# Replacing residues in a minibinder against a YlxQ family protein

The target is a small RNA-binding protein of the YlxQ family, from Bacillales.

Target sequence: MKKQSNWESILGLAQRAGKIISGEELVVREIRRKKARLVLLAGDASENTKKKITDKAHYYKVPVVFVDNRASLGHAIGKEHRVTAAVLDEGFANKLIAILGQ

The design process began with a 65-residue minibinder: MEKEKFEKIYELLKKNYPKDPEGRLMMIYAKQYIKFGNIKYHYYKIREFLKKYMPEAYEELFKDD

This is the structural model for those sequences.
């Protein structure tokens, strides 16, 4: 049984608070709208997806952090598989960055 | 050798930028480089940060690049 980490728990709280969106097109949209405060990318995302998301995030100065895989990211937000998600709240984004940087 | 270098980078950032948001992001990038392997995005973001803010460390750590 996979042990749930601190970042998965925080992401789940952010999802329940309505502060997460997922899916490549929606993440790009929220980056462009300057609403995304943190972008999460699955480590097993395709190279094309990684490049598209990191290029947009870099241009708009949004931090990007990788997580293990699309199953882990999806599970954390109550879905099956997600290659990317955006955190729309600065408080949750800062907490995730702090936990992932430990 | 790359893993050891990025472990050193992580400790350097932790010591010098423990509460700085950009520094903490670079700490994440160093750990993720170690965990996921050669991710080009993280490699170049770390190089940019060190070159700008810690040039002596940059020269020592990347002198062969």
């Amino acid at each position: 049984m996979k042990k749930q980490s601190n970042w998965e728990s925080i992401l789940g709280l952010a999802q329940r608070a309505g502060k997460i969106i997922s899916g490549e097109e929606l993440v790009v949209r929220e980056i462009r709208r300057k609403k995304a405060r943190l972008v999460l990318l699955a480590g097993d995302a395709s190279e094309n997806t990684k490049k598209k998301i990191t290029d947009k995030a870099h241009y708009y100065k949004v931090p990007v952090v990788f997580v293990d895989n699309r199953a882990s990211l999806g599970h954390a937000i109550g879905k099956e598989h997600r290659v990317t998600a955006a955190v729309l709240d600065e408080g949750f984004a800062n907490k995730l960055i702090a936990i992932l940087g430990q | 050798m790359e893993k050891e270098k990025f472990e050193k980078i992580y400790e350097l950032l932790k010591k010098n930028y423990p509460k700085d948001p950009e520094g903490r992001l670079m700490m994440i990038y160093a750990k993720q480089y170690i965990k996921f392997g050669n991710i080009k995005y993280h490699y170049y973001k770390i190089r940019e940060f060190l070159k700008k803010y810690m040039p002596e460390a940059y020269e020592e750590l990347f002198k062969d690049d």

The site centres on a target strand running from Val64 to Val67. One neighbouring helix carries Lys51, Thr54 and His58, another carries Asn94, Ile97, Ala98, Leu100 and Gly101, and loops add Gly43, Pro63, Asp68 and Gln102.

All structures and outcomes here are a structural model's predictions, plausible but never checked by measurement. Each round altered the best design so far, called the reference, and was compared with it. The first reference was the starting design, which the model could not place reliably on the target.

## Round 1: Tyr29Glu/Gln32Asn

Predicted binding was weaker with Tyr29Glu/Gln32Asn, both in the binder's second helix. An aromatic ring gave way to an acid and an amide was shortened, but the placement stayed uncertain, leaving no contacts to interpret.

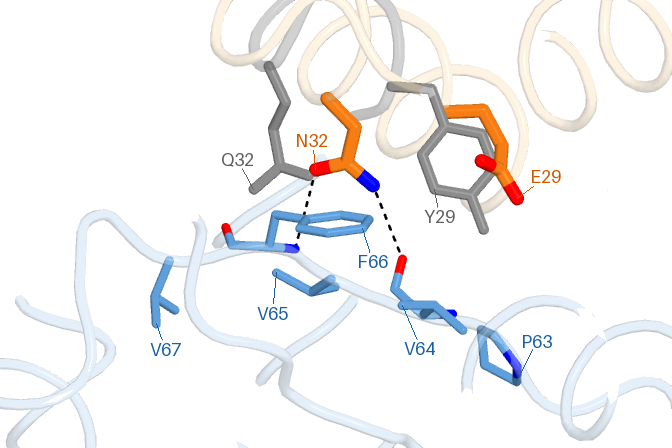
Gln32Asn and Tyr29Glu by target residues Pro63 to Val67, with old side chains gray, new ones orange and the target's residues blue. These views use one predicted model apiece and draw its polar contacts as dashes; a bond that most other predictions lack is treated as absent in the text.

## Round 2: Leu25Ile

Leu25Ile left predicted binding essentially unchanged. This variant did have a defined placement, with the second helix's Ile25 against the target's Pro63 and Ile97. Those nonpolar partners suit isoleucine, but the reference kept leucine.

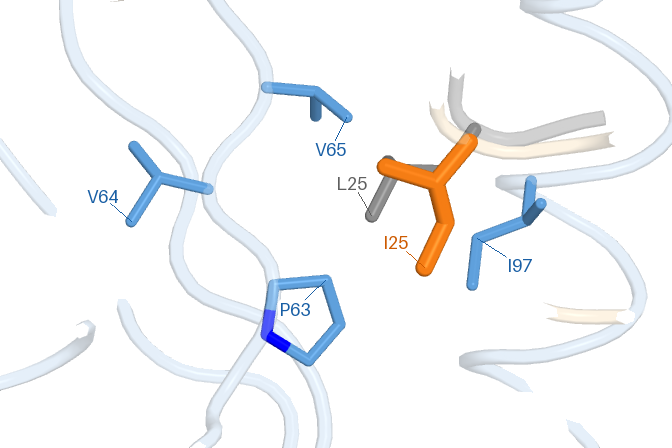
Leu25Ile with target Pro63, Val64, Val65 and Ile97.

## Round 3: Arg24Phe

Arg24Phe was inferior by the score. It traded a flexible, charged side chain on the second helix for a hydrophobic ring. Neither version docked reliably, so the cause is unclear.

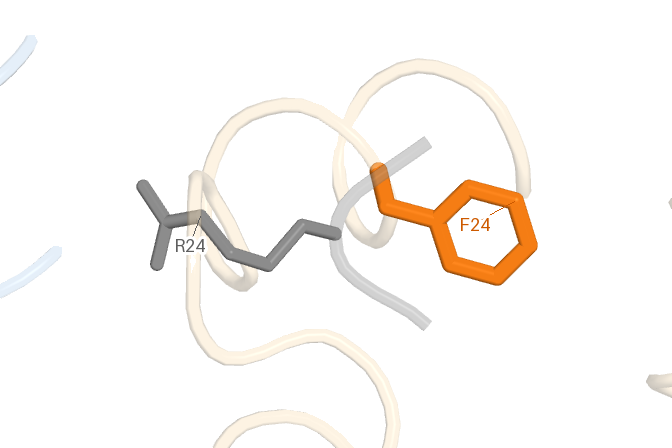
Arg24Phe, with the old binder laid onto the new pose and no target residue near enough to draw.

## Round 4: Lys35Glu/Phe36Gln

With Lys35Glu/Phe36Gln, predicted binding was reduced. The pair reversed a charge and removed an aromatic ring late in the second helix, and the binder still found no dependable position.

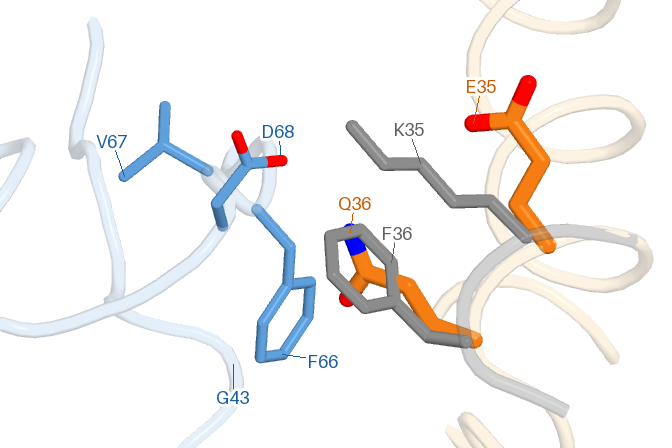
Phe36Gln and Lys35Glu near target Gly43, Phe66, Val67 and Asp68.

## Round 5: Arg24Gln/Gln32Trp

Arg24Gln/Gln32Trp gave weaker predicted binding. The second helix lost a positive charge and gained a bulky indole, but no trustworthy interface emerged to show which mattered.

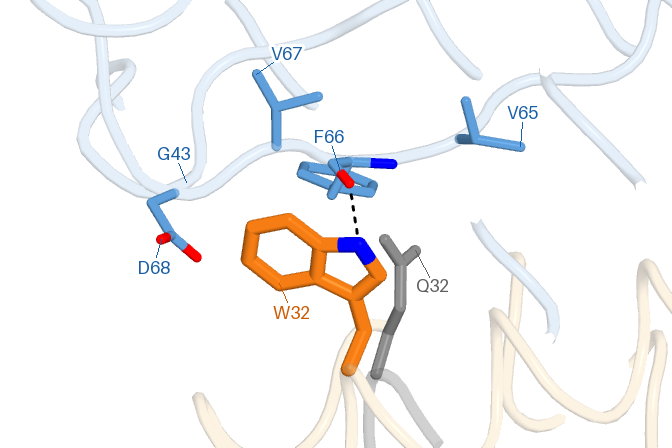
Gln32Trp beside target Gly43 and Val65 to Asp68.

## Round 6: Ile28Asp/His42Phe

Ile28Asp/His42Phe, in the second and third helices, reduced predicted binding. Aspartate is charged and favors helices less than isoleucine, while phenylalanine lacks histidine's hydrogen-bonding nitrogens. Either could have hurt, but the docking remained unresolved and the starting design was still the reference.

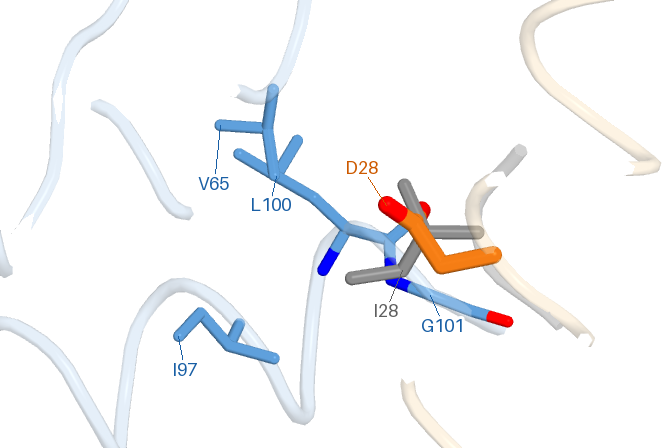
Ile28Asp near target Val65, Ile97, Leu100 and Gly101.

## Round 7: Pro18Gly/Pro21Leu

Predicted binding was stronger with Pro18Gly/Pro21Leu, which became the reference. The binder now had a defined position, with Leu21, early in the second helix, resting against the target's Asn94 and Ile97. Gly18, in the preceding loop, made no lasting contact.

Leucine probably supplied useful hydrophobic surface, though removing the prolines may also have freed the backbone. The two replacements were not tested separately.

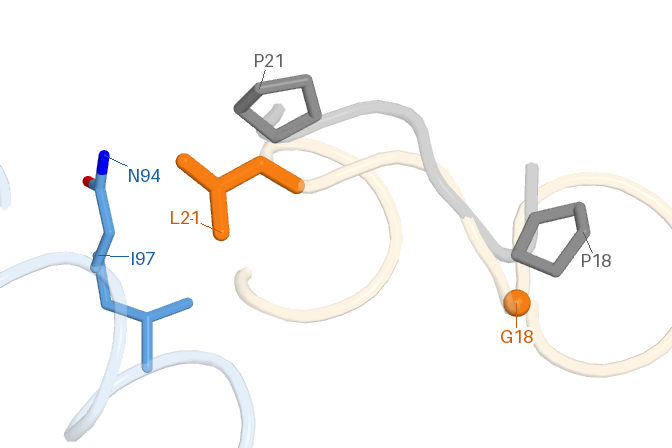
Pro21Leu and Pro18Gly with target Asn94 and Ile97.

## Round 8: Arg24Asn/Tyr44Glu

Arg24Asn/Tyr44Glu made little difference to predicted binding and was not kept. Arg24 had touched the target's Ala98 and hydrogen-bonded to its backbone. Asn24 still touched Ala98 but bonded to Gln102 instead. Position 44, in the third helix, did not engage the target in either form.

The binder's Tyr10 also gained a hydrogen bond to the target's Gly101 backbone, while Tyr29 lost its bond to the Val64 backbone. These exchanges may have roughly cancelled.

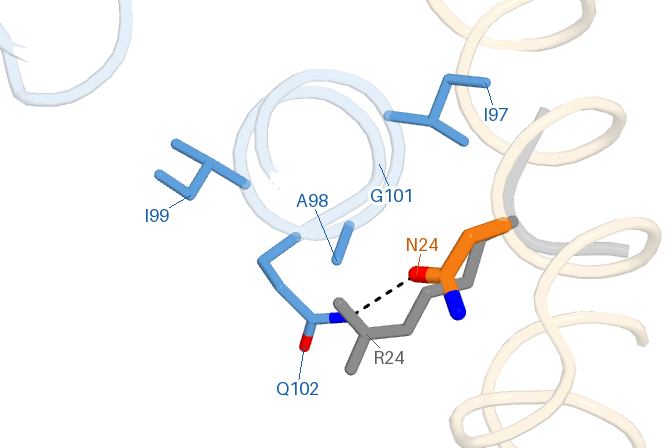
Arg24Asn beside target Ile97, Ala98, Gly101 and Gln102.

## Round 9: Asn16Glu/Gln32His

The modelled interface deteriorated with Asn16Glu/Gln32His. Position 16, in the first helix, stayed clear of the target. Like glutamine, His32 lay against the target's Phe66 and hydrogen-bonded to its backbone, and it also reached Val65.

The losses lay elsewhere: the binder's Tyr29, Phe36 and Tyr41 lost their respective contacts with Val64, Val67 and Thr54, although His42 gained a bond to the Val64 backbone. The stiffer ring may have shifted how the binder sat.

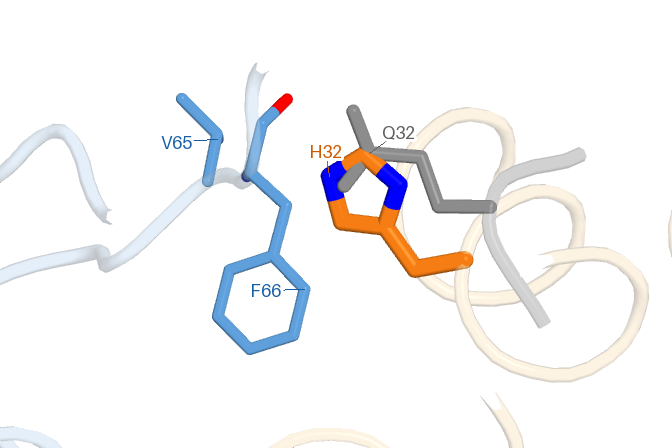
Gln32His against target Val65 and Phe66.

## Round 10: Gln32His/Phe62Met

Gln32His/Phe62Met was inferior by the score. His32 made the same contacts as in the previous round, and position 62, in the fourth helix, stayed off the interface. The binder's Phe36 parted from the target's Val67 and Asp68, while Tyr41 gained a bond to the target's Val62 backbone. Histidine is the common suspect in both rounds, but it was never tried alone.

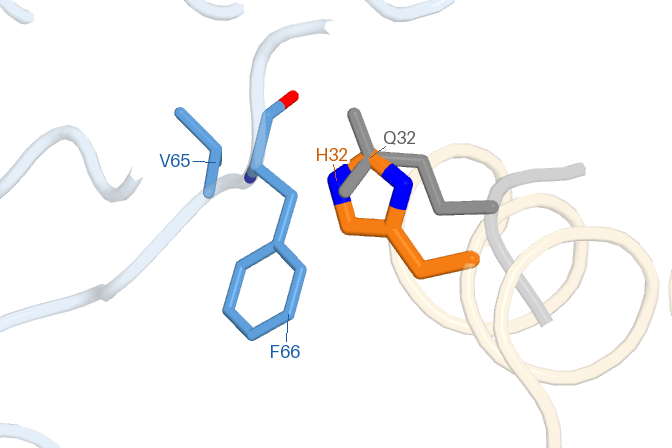
Gln32His with target Val65 and Phe66.

## Round 11: Tyr29Asp/Tyr41Leu

Predicted binding was much weaker with Tyr29Asp/Tyr41Leu. Tyr29 had hydrogen-bonded to the target's Val64 backbone, and Tyr41, in the third helix, had leaned on Thr54 and Val64. With both gone, the model could no longer place the binder reliably. Aspartate is probably too short to mimic tyrosine's reach, though its share of the loss is unknown.

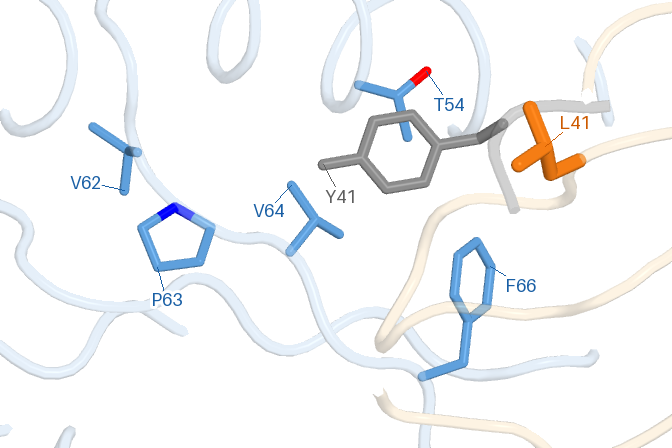
Tyr41Leu, with the variant laid onto the earlier design's pose, near target Thr54, Val64 and Phe66.

## Round 12: Phe36Tyr/Tyr41Gly

The modelled interface improved greatly with Phe36Tyr/Tyr41Gly, and this became the reference. Tyr36 retained phenylalanine's contacts with the target's Gly43 and Phe66 but not with Val67 and Asp68. Gly41 gave up Thr54 and Val64 and only grazed His58.

Their neighbours gained: the binder's Tyr29 settled against His58, His42 hydrogen-bonded to it, and Gln32 reached Val65. Meanwhile Leu25 left Ile97, and Lys31 lost its bonds to the Leu100 and Gln102 backbone. Removing the bulk at 41 may have let the binder close in around His58, but the new hydroxyl at 36 could also have contributed.

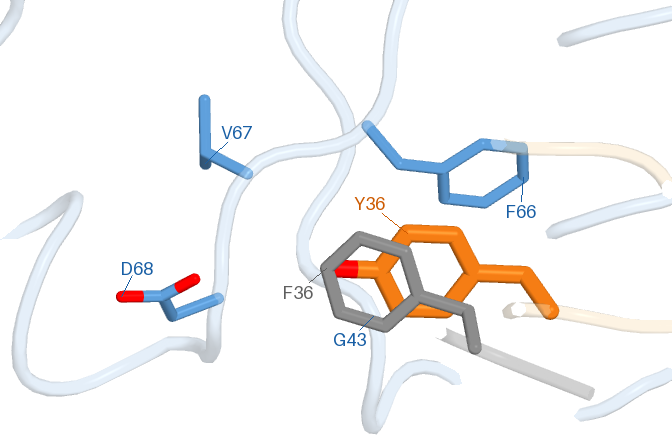
Phe36Tyr beside target Gly43, Phe66, Val67 and Asp68.

## Round 13: Leu21Phe/Leu25Gln

Leu21Phe/Leu25Gln sharply reduced predicted binding, and the binder shifted on the target. Leu21 had covered the target's Asn94, Ile97 and Ala98, whereas Phe21 lay over Lys61, Val62 and Pro63. Position 25 moved from Pro63 to His58 and Val64, where glutamine bonded to the backbone.

The binder's Arg24 lost Ala98 and Gly101, and new contacts from Tyr29 and Lys31 did not compensate. A larger ring and a polar amide together seem a poor match for the patch the leucines had occupied.

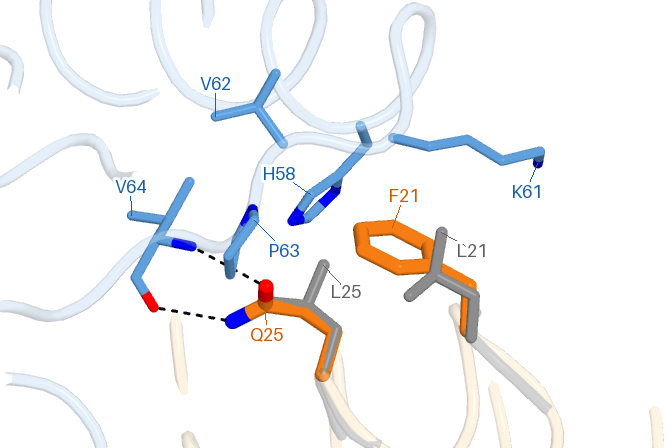
Leu21Phe and Leu25Gln, with the old binder laid onto the new pose, near target His58 and Lys61 to Val64.

## Round 14: His42Gln

His42Gln alone made predicted binding much weaker. His42 had hydrogen-bonded to the target's His58 and rested on Val64, while glutamine bonded to the Val64 backbone instead. The binder's Tyr29 lost both His58 and its own bond to Val64, and Gln32 lost Val65.

Leu25 and Lys31 regained contacts at the target's Ile97 and Gln102, but these did not make up the loss. Glutamine may have displaced Tyr29 from the strand, whereas histidine left room for both residues to engage.

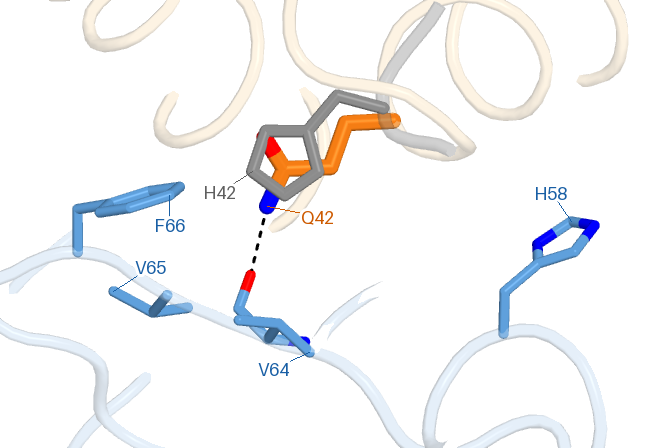
His42Gln with target His58, Val64, Val65 and Phe66.

## Round 15: Gln32Ser

Predicted binding was reduced by Gln32Ser. Glutamine had spanned the target's Val65 and Phe66 and bonded to the Phe66 backbone. Serine, apparently too short, only brushed Phe66. The binder's Tyr29 and His42 both lost their hold on His58, with His42 turning to the Val64 backbone and Phe66, while Leu25 regained Ile97.

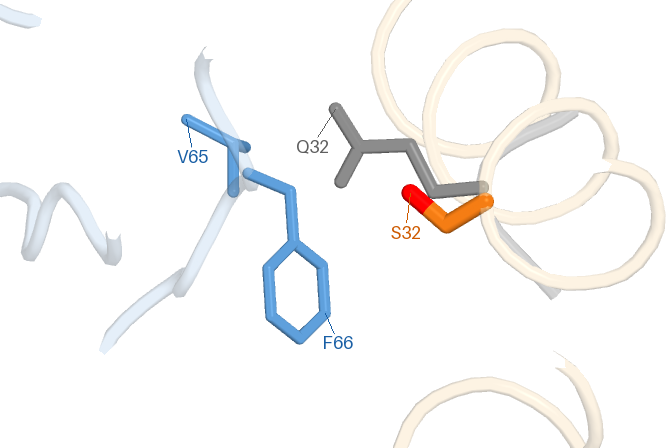
Gln32Ser near target Val65 and Phe66.

## Round 16: Lys5Arg

Lys5Arg was superior by the score and became the reference. Neither positively charged side chain at this first-helix position kept contact with the target. The binder's Leu25 regained Ile97, but that also happened in inferior variants, so the contacts do not really explain the gain.

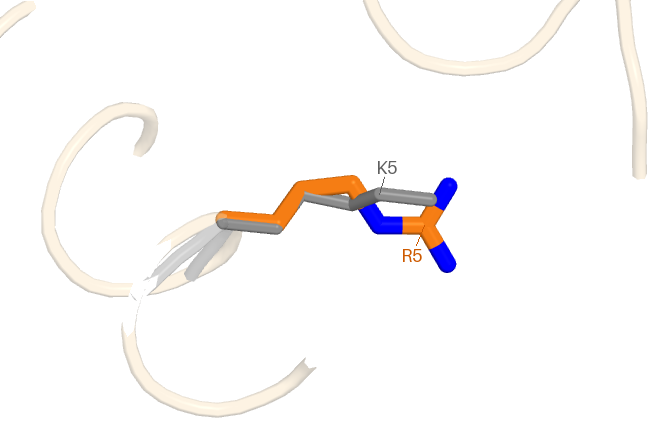
Lys5Arg, with no target residue close enough to draw.

## What this target wants from a binder

The best design carried Lys5Arg/Pro18Gly/Pro21Leu/Phe36Tyr/Tyr41Gly. Its predicted binding was far stronger than the starting design's, and its interface was modelled with confidence.

Final sequence: MEKERFEKIYELLKKNYGKDLEGRLMMIYAKQYIKYGNIKGHYYKIREFLKKYMPEAYEELFKDD

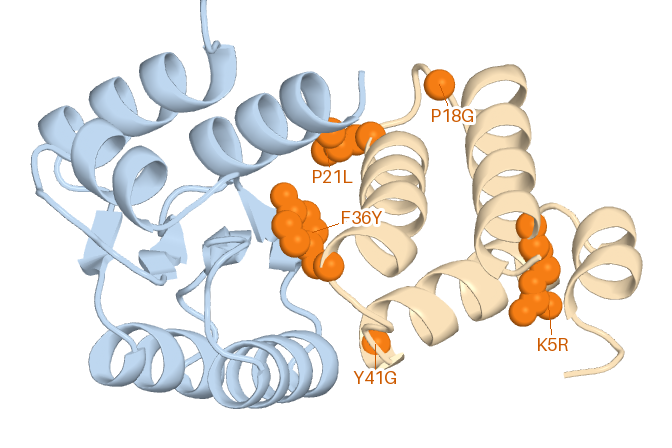
The whole final complex, with the target pale blue, the binder pale orange and side chains that differ from the start as orange spheres.

The predictions favor aliphatic side chains at binder positions 21, 25 and 28, covering the target's Ile97 and nearby Pro63, Val65 and Leu100. Position 24 appears more tolerant, with arginine or asparagine able to hydrogen-bond at the end of that target helix.

Along the strand, they favor side chains long enough to reach the target's backbone: Tyr29 for Val64 and Gln32 for Phe66. The binder's Tyr36 and Ile39 add cover over Phe66. His42 bonding to the target's His58 has particularly clear support, and it appeared once Gly41 and Tyr36 were in place.

The predictions argue against shortening Gln32 to serine, replacing His42 with glutamine, removing the tyrosines at 29 and 41 together, or combining an aromatic at 21 with a polar residue at 25. The binder's Lys40 remained close to the target's Lys51, a possible repulsion that no round tested.